The target is a WG repeat-containing protein from Anaerotignum sp.: MGYQGIYRYYDKNGEISRETYELQSGFSEGLSAVLDKETGKYGYADEKGNMVISPTFDYAERFQDGYAVVKQIIPNENGIRTVKVGVIKNPLMR

The starting design is an 81-residue minibinder: MLTTISFWYEGINIEMELYLPDKKKGKKYYRLHVEYNGKVIIRKAKTFKAIKRKIRKVIKELGLTIMLMALDAVTESDLNQ

The site centers on the target strand running from G79 to K89, with neighboring residues such as Y67, V69, V70 and K71. The binder's first strand pairs with it through backbone hydrogen bonds, while its second and third helices lie alongside. All structures and outcomes here come from a prediction model, and no binding has been measured. Every mutation is in the binder and is applied to the best design so far.

## Trial 1

Binder L79, in the third helix, only grazes target R81. What does L79→Y do?

Prediction: The variant performs about the same in silico and is not kept. Tyrosine also just grazes R81, so the position probably lies too far out to matter much, although binder V74 now packs against target V85.

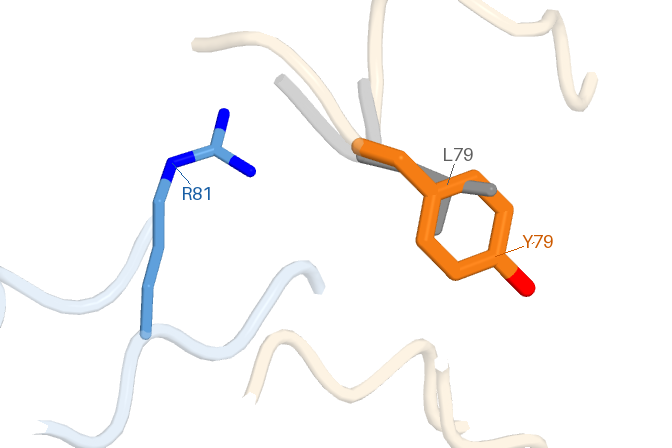
L79→Y near target R81, with the old side chain in gray, the new one in orange and target residues in blue. Here and below, any dashes link polar atoms that lie close in one sampled model; the text follows the consensus of the predictions, so the two can differ.

## Trial 2

Binder D78 packs against target K71, forms a salt bridge with it and hydrogen-bonds through its backbone to target R81. How does D78→E compare?

Prediction: It ties in silico, and D78 stays. Glutamate makes the same contacts, which suggests that the flexible lysine accommodates either length of acidic side chain.

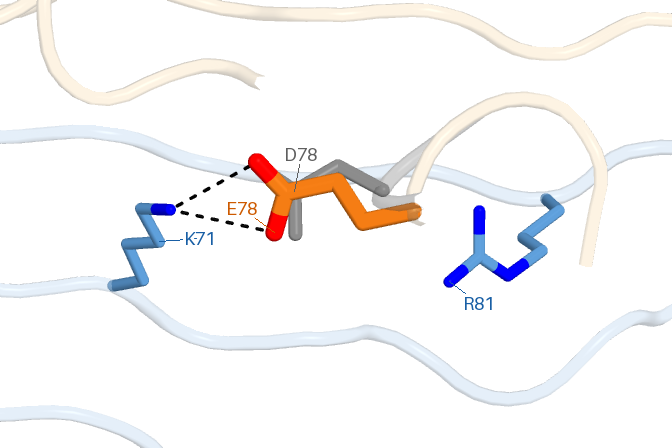
D78→E with target K71 and R81.

## Trial 3

Binder A73, in the second helix, rests against target V69, and its backbone hydrogen-bonds to target K71. What follows from A73→G?

Prediction: This mutation underperforms in silico and is dropped. The hydrogen bond survives, but the V69 contact goes. That loss may not be the cause, since glycine's flexibility could also loosen the end of the helix.

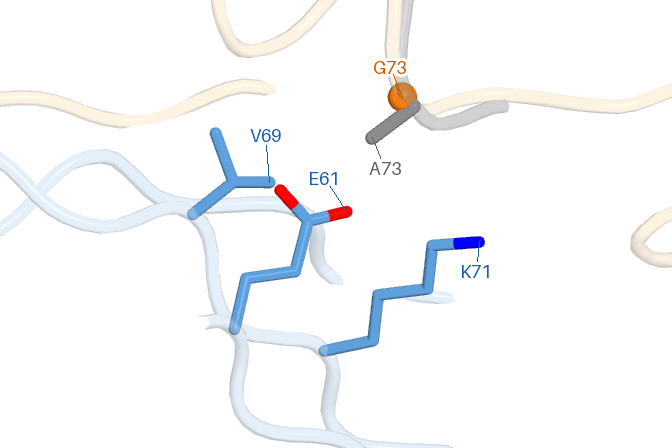
A73→G with target E61, V69 and K71.

## Trial 4

Binder A70, also in the second helix, packs against target V85. How does A70→W fare?

Prediction: It underperforms by a wide margin in silico and is discarded. The model cannot place the binder with confidence. A likely explanation is that the helix sits too close to the target here to admit an indole ring.

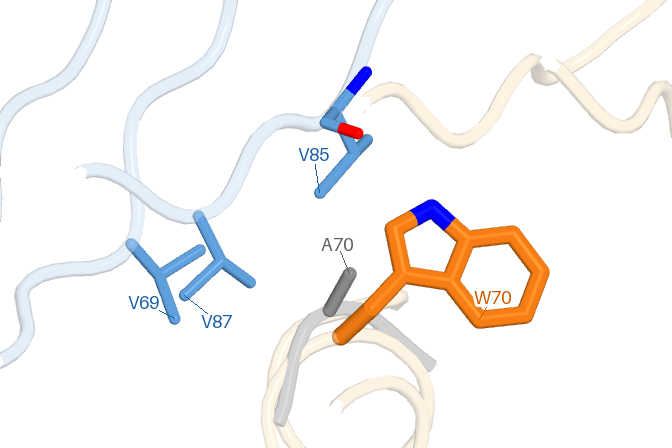
A70→W with target V69, V85 and V87.

## Trial 5

Binder L2 pairs with the backbone of target G79 and R81 and touches I80. Binder F7 contacts target V85, M69 covers target Y67, V69 and V87, and D78 bridges to target K71. What happens with L2→A + F7→N + M69→E + D78→R?

Prediction: The combination heavily underperforms in silico and is set aside. No reliable complex emerges. It strips away hydrophobic side chains and puts a positive charge near target K71, but no single mutation can be blamed.

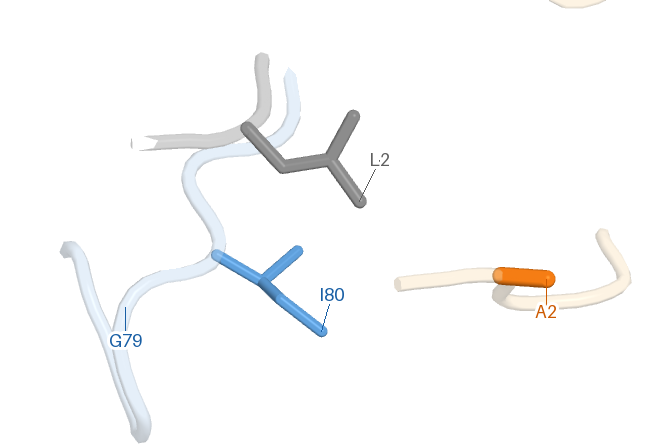
L2→A with target G79 and I80, the variant overlaid on the earlier design's pose.

## Trial 6

Binder E10 brushes target V87, and M67 has no lasting target contact. Binder A73 meets target V69 and K71, while V74 lightly touches target K71 and V85. What comes of E10→Q + M67→L + A73→S + V74→I?

Prediction: Together they outperform in silico, and all four are carried forward. I74 packs against target V85, Q10 grazes target K89, and L67 still has no steady partner. S73 keeps the backbone bond to K71 without packing on V69, so that contact appears dispensable. Elsewhere, binder T4 gains target T82 and F7 loses its packing on V85. The credit cannot be divided among the mutations.

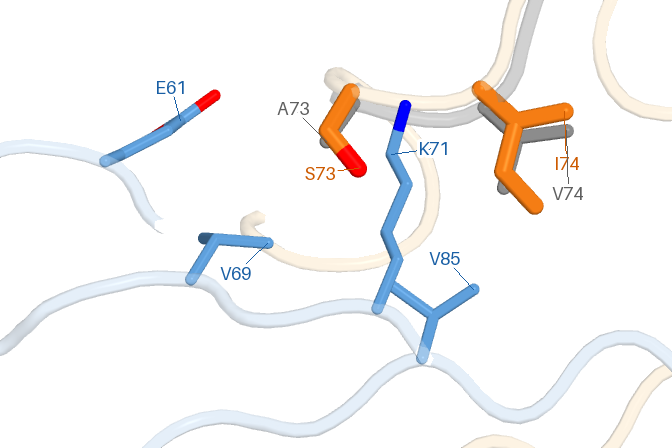
A73→S and V74→I with target E61, V69, K71 and V85.

## Trial 7

Binder M69 lies across target Y67, V69 and V87. What is the effect of M69→R?

Prediction: Arginine underperforms badly in silico, so methionine stays. R69 hydrogen-bonds to the backbone of target Q64 and Y67 and leans on Q64, abandoning the earlier packing. These polar contacts apparently cannot replace a nonpolar side chain covering a hydrophobic patch.

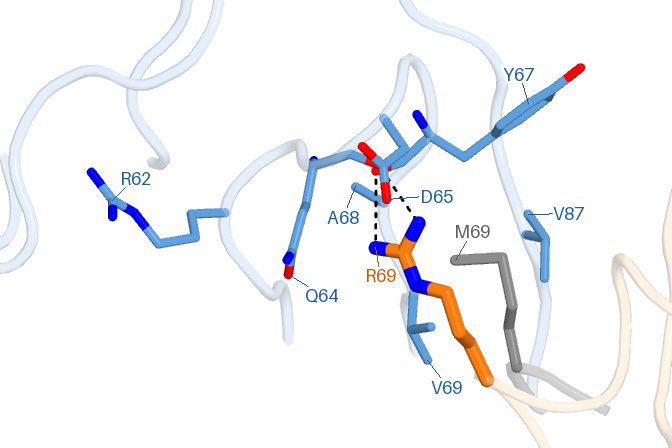
M69→R with target Q64, Y67, V69, V87 and nearby residues.

## Trial 8

Binder L2 bonds to the backbone of target R81. Binder T4 pairs with target R81 and V83 and touches T82, M69 covers the hydrophobic patch, and L79 skims target R81 and V83. How does L2→K + T4→I + M69→R + L79→F compare?

Prediction: The set underperforms sharply in silico and is not adopted. R69 again turns toward target Q64. K2 pairs with target G79 and R81, I4 packs against target I80, and F79 merely skims R81. Binder W8 loses its packing on target V85 and I88 and its backbone bond to V87. M69→R could account for the drop, given its effect alone, though the others may contribute.

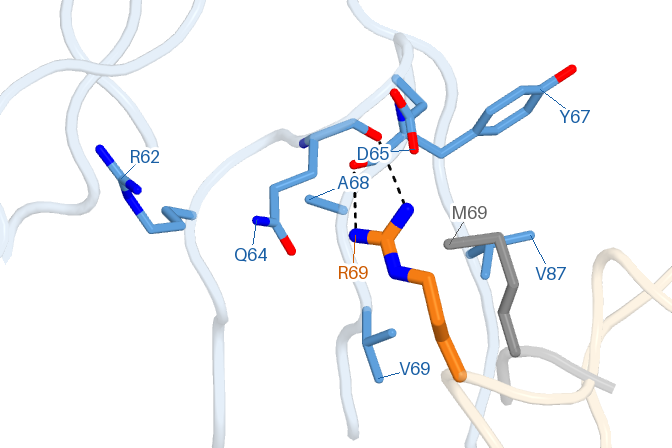
M69→R in this combination, with target Q64, Y67, V69, V87 and nearby residues.

## Trial 9

Binder L2, in the loop before the first strand, engages target R81 through a backbone hydrogen bond. What does L2→D change?

Prediction: The variant underperforms in silico, and leucine remains. D2 keeps the bond but forms no salt bridge with R81. Binder T4 loses its packing on target T82, and S6 its packing on target K84, hinting that the strand sits less snugly.

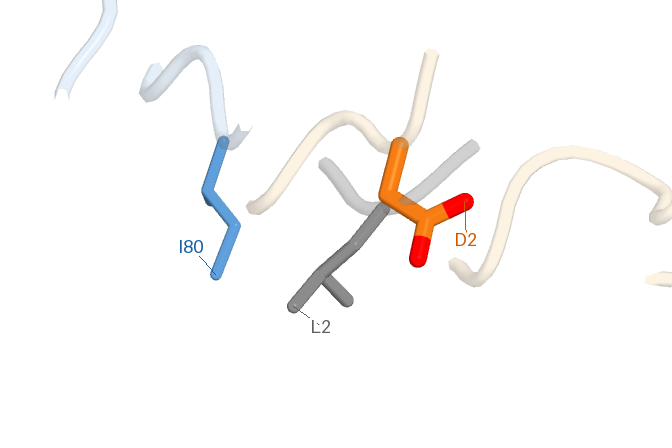
L2→D with target I80.

## Trial 10

Binder Y9, in the first strand, packs against target Y67 and V87. How does Y9→L fare?

Prediction: Leucine outperforms tyrosine in silico and joins the best design so far. L9 touches only V87, and the binder's N-terminus rearranges. M1 now pairs with target G79 and R81, and L2 packs against target T82, while L2 and T4 give up their backbone bonds to R81. Binder I74 also eases off target V85. The smaller side chain may let the strand settle differently, though the contacts do not establish why.

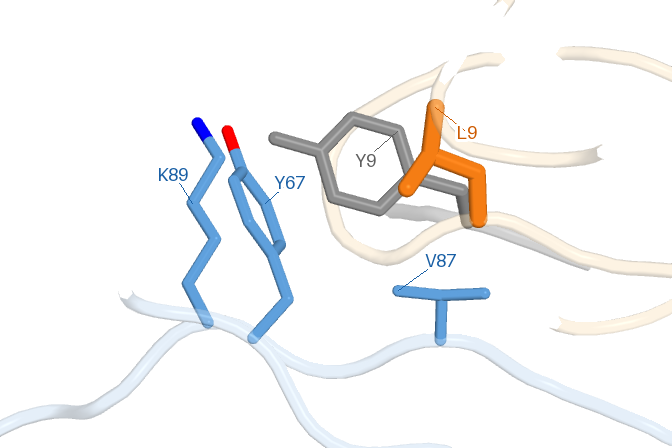
Y9→L with target Y67, V87 and K89.

## Trial 11

Binder T3 packs against target I80 and hydrogen-bonds to the backbone of R81. Binder F7 grazes target V85, A70 packs against it, and S73 bonds to target K71. What results from T3→F + F7→Y + A70→K + S73→K?

Prediction: In silico the variant underperforms severely, and it is dropped. The model finds no dependable arrangement for the pair. Crowding at position 70 is plausible, as is repulsion between the new lysines and target K71, but neither is isolated here.

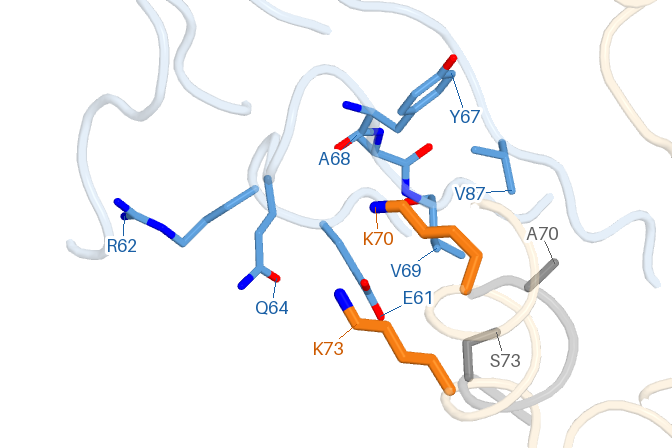
A70→K and S73→K with target E61, Y67, V69, V87 and nearby residues, the variant overlaid on the earlier design's pose.

## Trial 12

Binder T4 packs against target T82 and pairs with the backbone of V83. What happens with T4→I?

Prediction: It underperforms by a large margin in silico, so threonine stays. I4 keeps those contacts and adds packing on target I80 and a backbone bond to R81. However, binder M1 loses its bonds to G79 and R81, and L2 leaves T82. Isoleucine may displace the N-terminal arrangement that appears in trial 10, at a cost its own contacts do not repay.

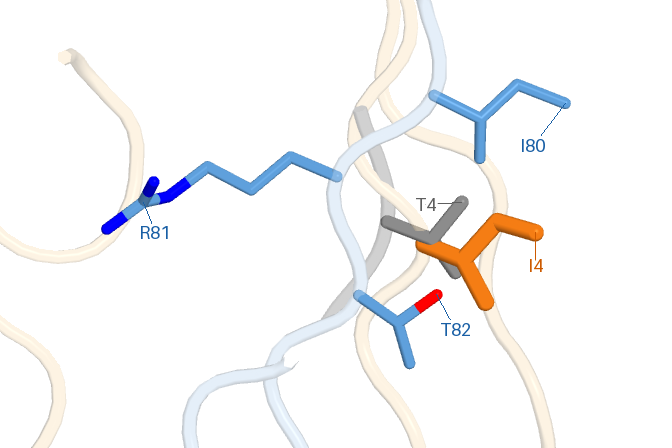
T4→I with target I80, R81 and T82.

## Trial 13

Binder L2 now lies against target R81, T82 and V83. What is the effect of L2→P?

Prediction: Proline strongly underperforms in silico and is not kept. It only brushes target G79 and I80. Binder M1 loses its backbone pairing, and T3 comes off I80. Proline's rigid ring and missing amide hydrogen probably suit this extended segment poorly.

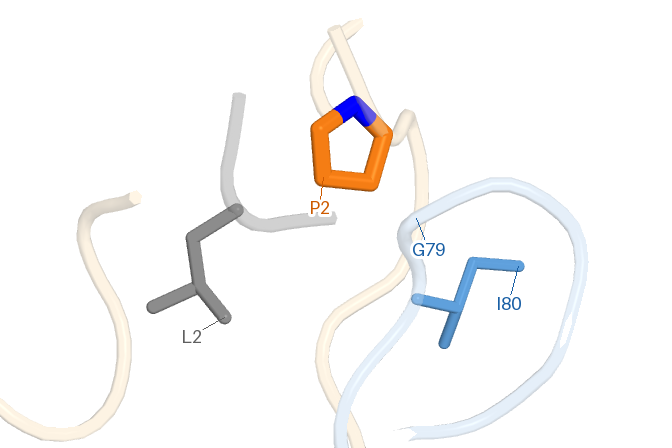
L2→P with target G79 and I80, the old binder overlaid on the new pose.

## Trial 14

Binder A70 still packs against target V85. How does A70→R compare?

Prediction: This mutation also underperforms greatly in silico, and alanine stays. No confident binding geometry is found. Since tryptophan has the same effect, size is the simplest explanation, with charge on a nonpolar surface a possible added cost.

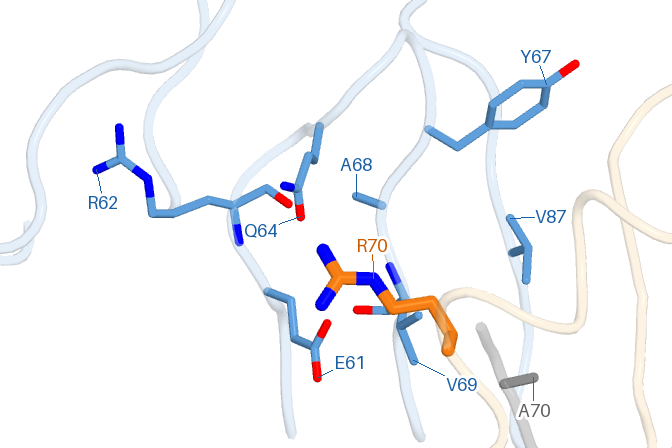
A70→R with target E61, Y67, V69, V87 and nearby residues, the variant overlaid on the earlier design's pose.

## Trial 15

Binder D78 forms a salt bridge with target K71. What follows from D78→S?

Prediction: The two designs are about level in silico, and D78 is retained. Serine has no steady target contact, while binder I74 packs against target V85 and binder Q81 bonds to target R81. Either the salt bridge contributes little, or these gains offset its loss.

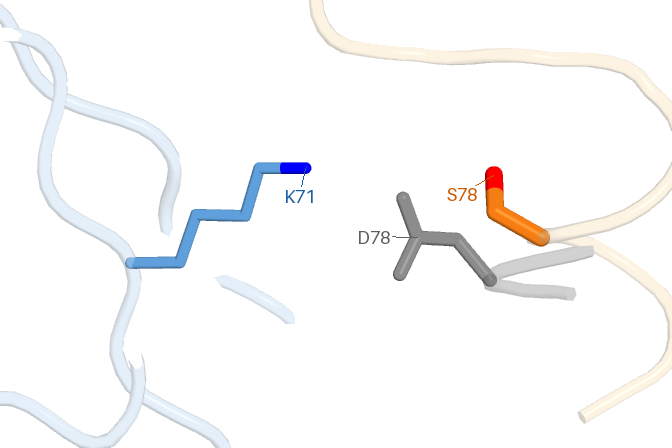
D78→S with target K71.

## Trial 16

Binder W8 packs against target V70, K84, V85, G86 and I88 and pairs with the backbone of V85 and V87. Binder L2 lies along target R81 to V83, F7 grazes target V85, and S73 bonds to target K71. What does L2→K + F7→L + W8→Y + S73→V do?

Prediction: The group underperforms markedly in silico and is discarded. Y8 keeps the backbone pairing but reaches neither V70 nor I88. K2 moves to target I80, and binder M1 comes unpaired. L7 packs against V85, and V73 against target Y59, V69 and V85. The losses at position 8 and the N-terminus may outweigh these gains, but their effects are not separated.

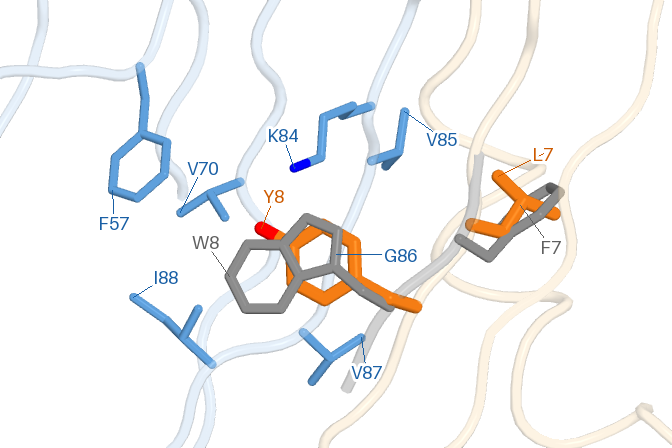
W8→Y and F7→L with target F57, V70 and K84 through I88.

## Trial 17

Binder M1 pairs with target G79 and R81, and L2 lies along target R81 to V83. Binder I5 skims target V83 and V85, while W8 spreads over target V70, K84 to G86, and I88. How does M1→L + L2→Y + I5→L + W8→Q fare?

Prediction: It underperforms by far in silico and is left behind. The binder's placement becomes uncertain. Replacing the broad tryptophan ring with polar glutamine is a reasonable suspect, though the other mutations could share the blame.

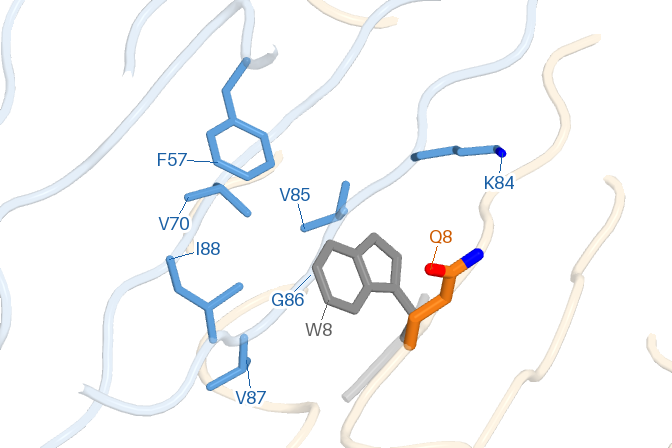
W8→Q with target F57, V70 and K84 through I88.

## Trial 18

Binder I74, in the loop after the second helix, lightly touches target K71. What comes of I74→G?

Prediction: Little changes in silico, and I74 stays. Glycine also grazes K71, while binder F7 packs against target V85 and S73 against target V69. The isoleucine side chain seems dispensable in this design, perhaps because its neighbors compensate.

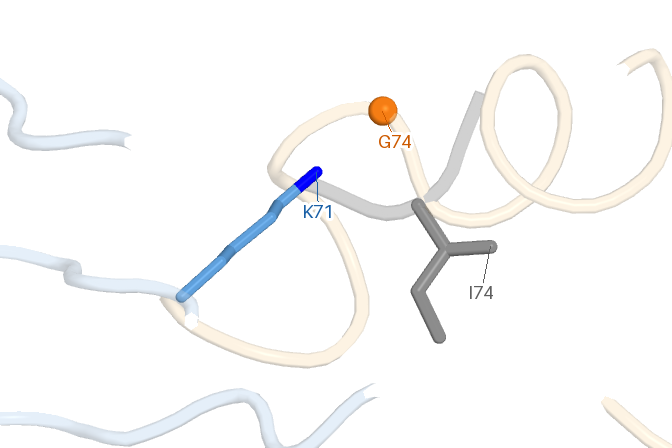
I74→G with target K71.

## The resulting design

The best design overall comes from trial 10: MLTTISFWLQGINIEMELYLPDKKKGKKYYRLHVEYNGKVIIRKAKTFKAIKRKIRKVIKELGLTILLMALDSITESDLNQ

It carries Y9→L + E10→Q + M67→L + A73→S + V74→I. It far outperforms the starting design in silico, and its interface is predicted with confidence.

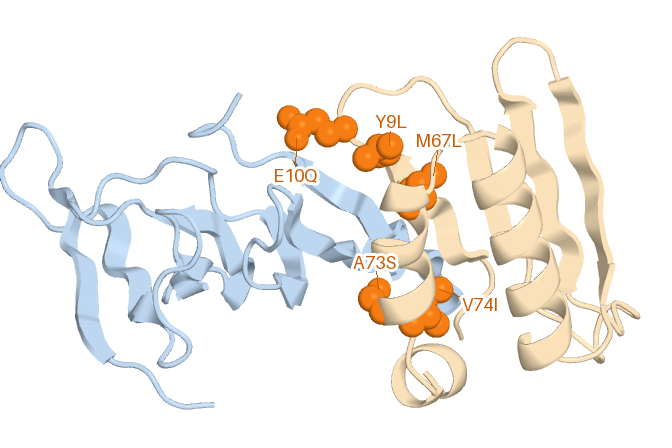
The final complex, with the target in pale blue, the binder in pale orange and side chains that differ from the start as orange spheres.

## What does this target want from a binder?

The predictions favor a strand paired along target G79 to V87, using the backbones of binder M1, T3, T4, S6, W8 and Q10. Near the N-terminus, they prefer leucine at position 2 over aspartate or proline, and threonine at 4 over isoleucine. Leucine at 9, against target V87, does better than tyrosine. W8 makes the broadest contact, spanning target V70 to I88, so a large aromatic looks worth keeping, although it is never mutated alone.

On the second helix, the predictions favor nonpolar coverage of target Y67, V69 and V87, supplied by binder M69 with I66 alongside on Y67. Position 70, facing target V85, appears to need a small side chain such as alanine. Alanine or serine is accommodated at 73, whose backbone bonds to target K71. Binder positions 74, 78 and 79 tolerate the single mutations tried, even loss of the salt bridge.

The main things to avoid, by these predictions, are charge at binder position 69, bulk at 70, glycine at 73 and mutations that unseat the N-terminus.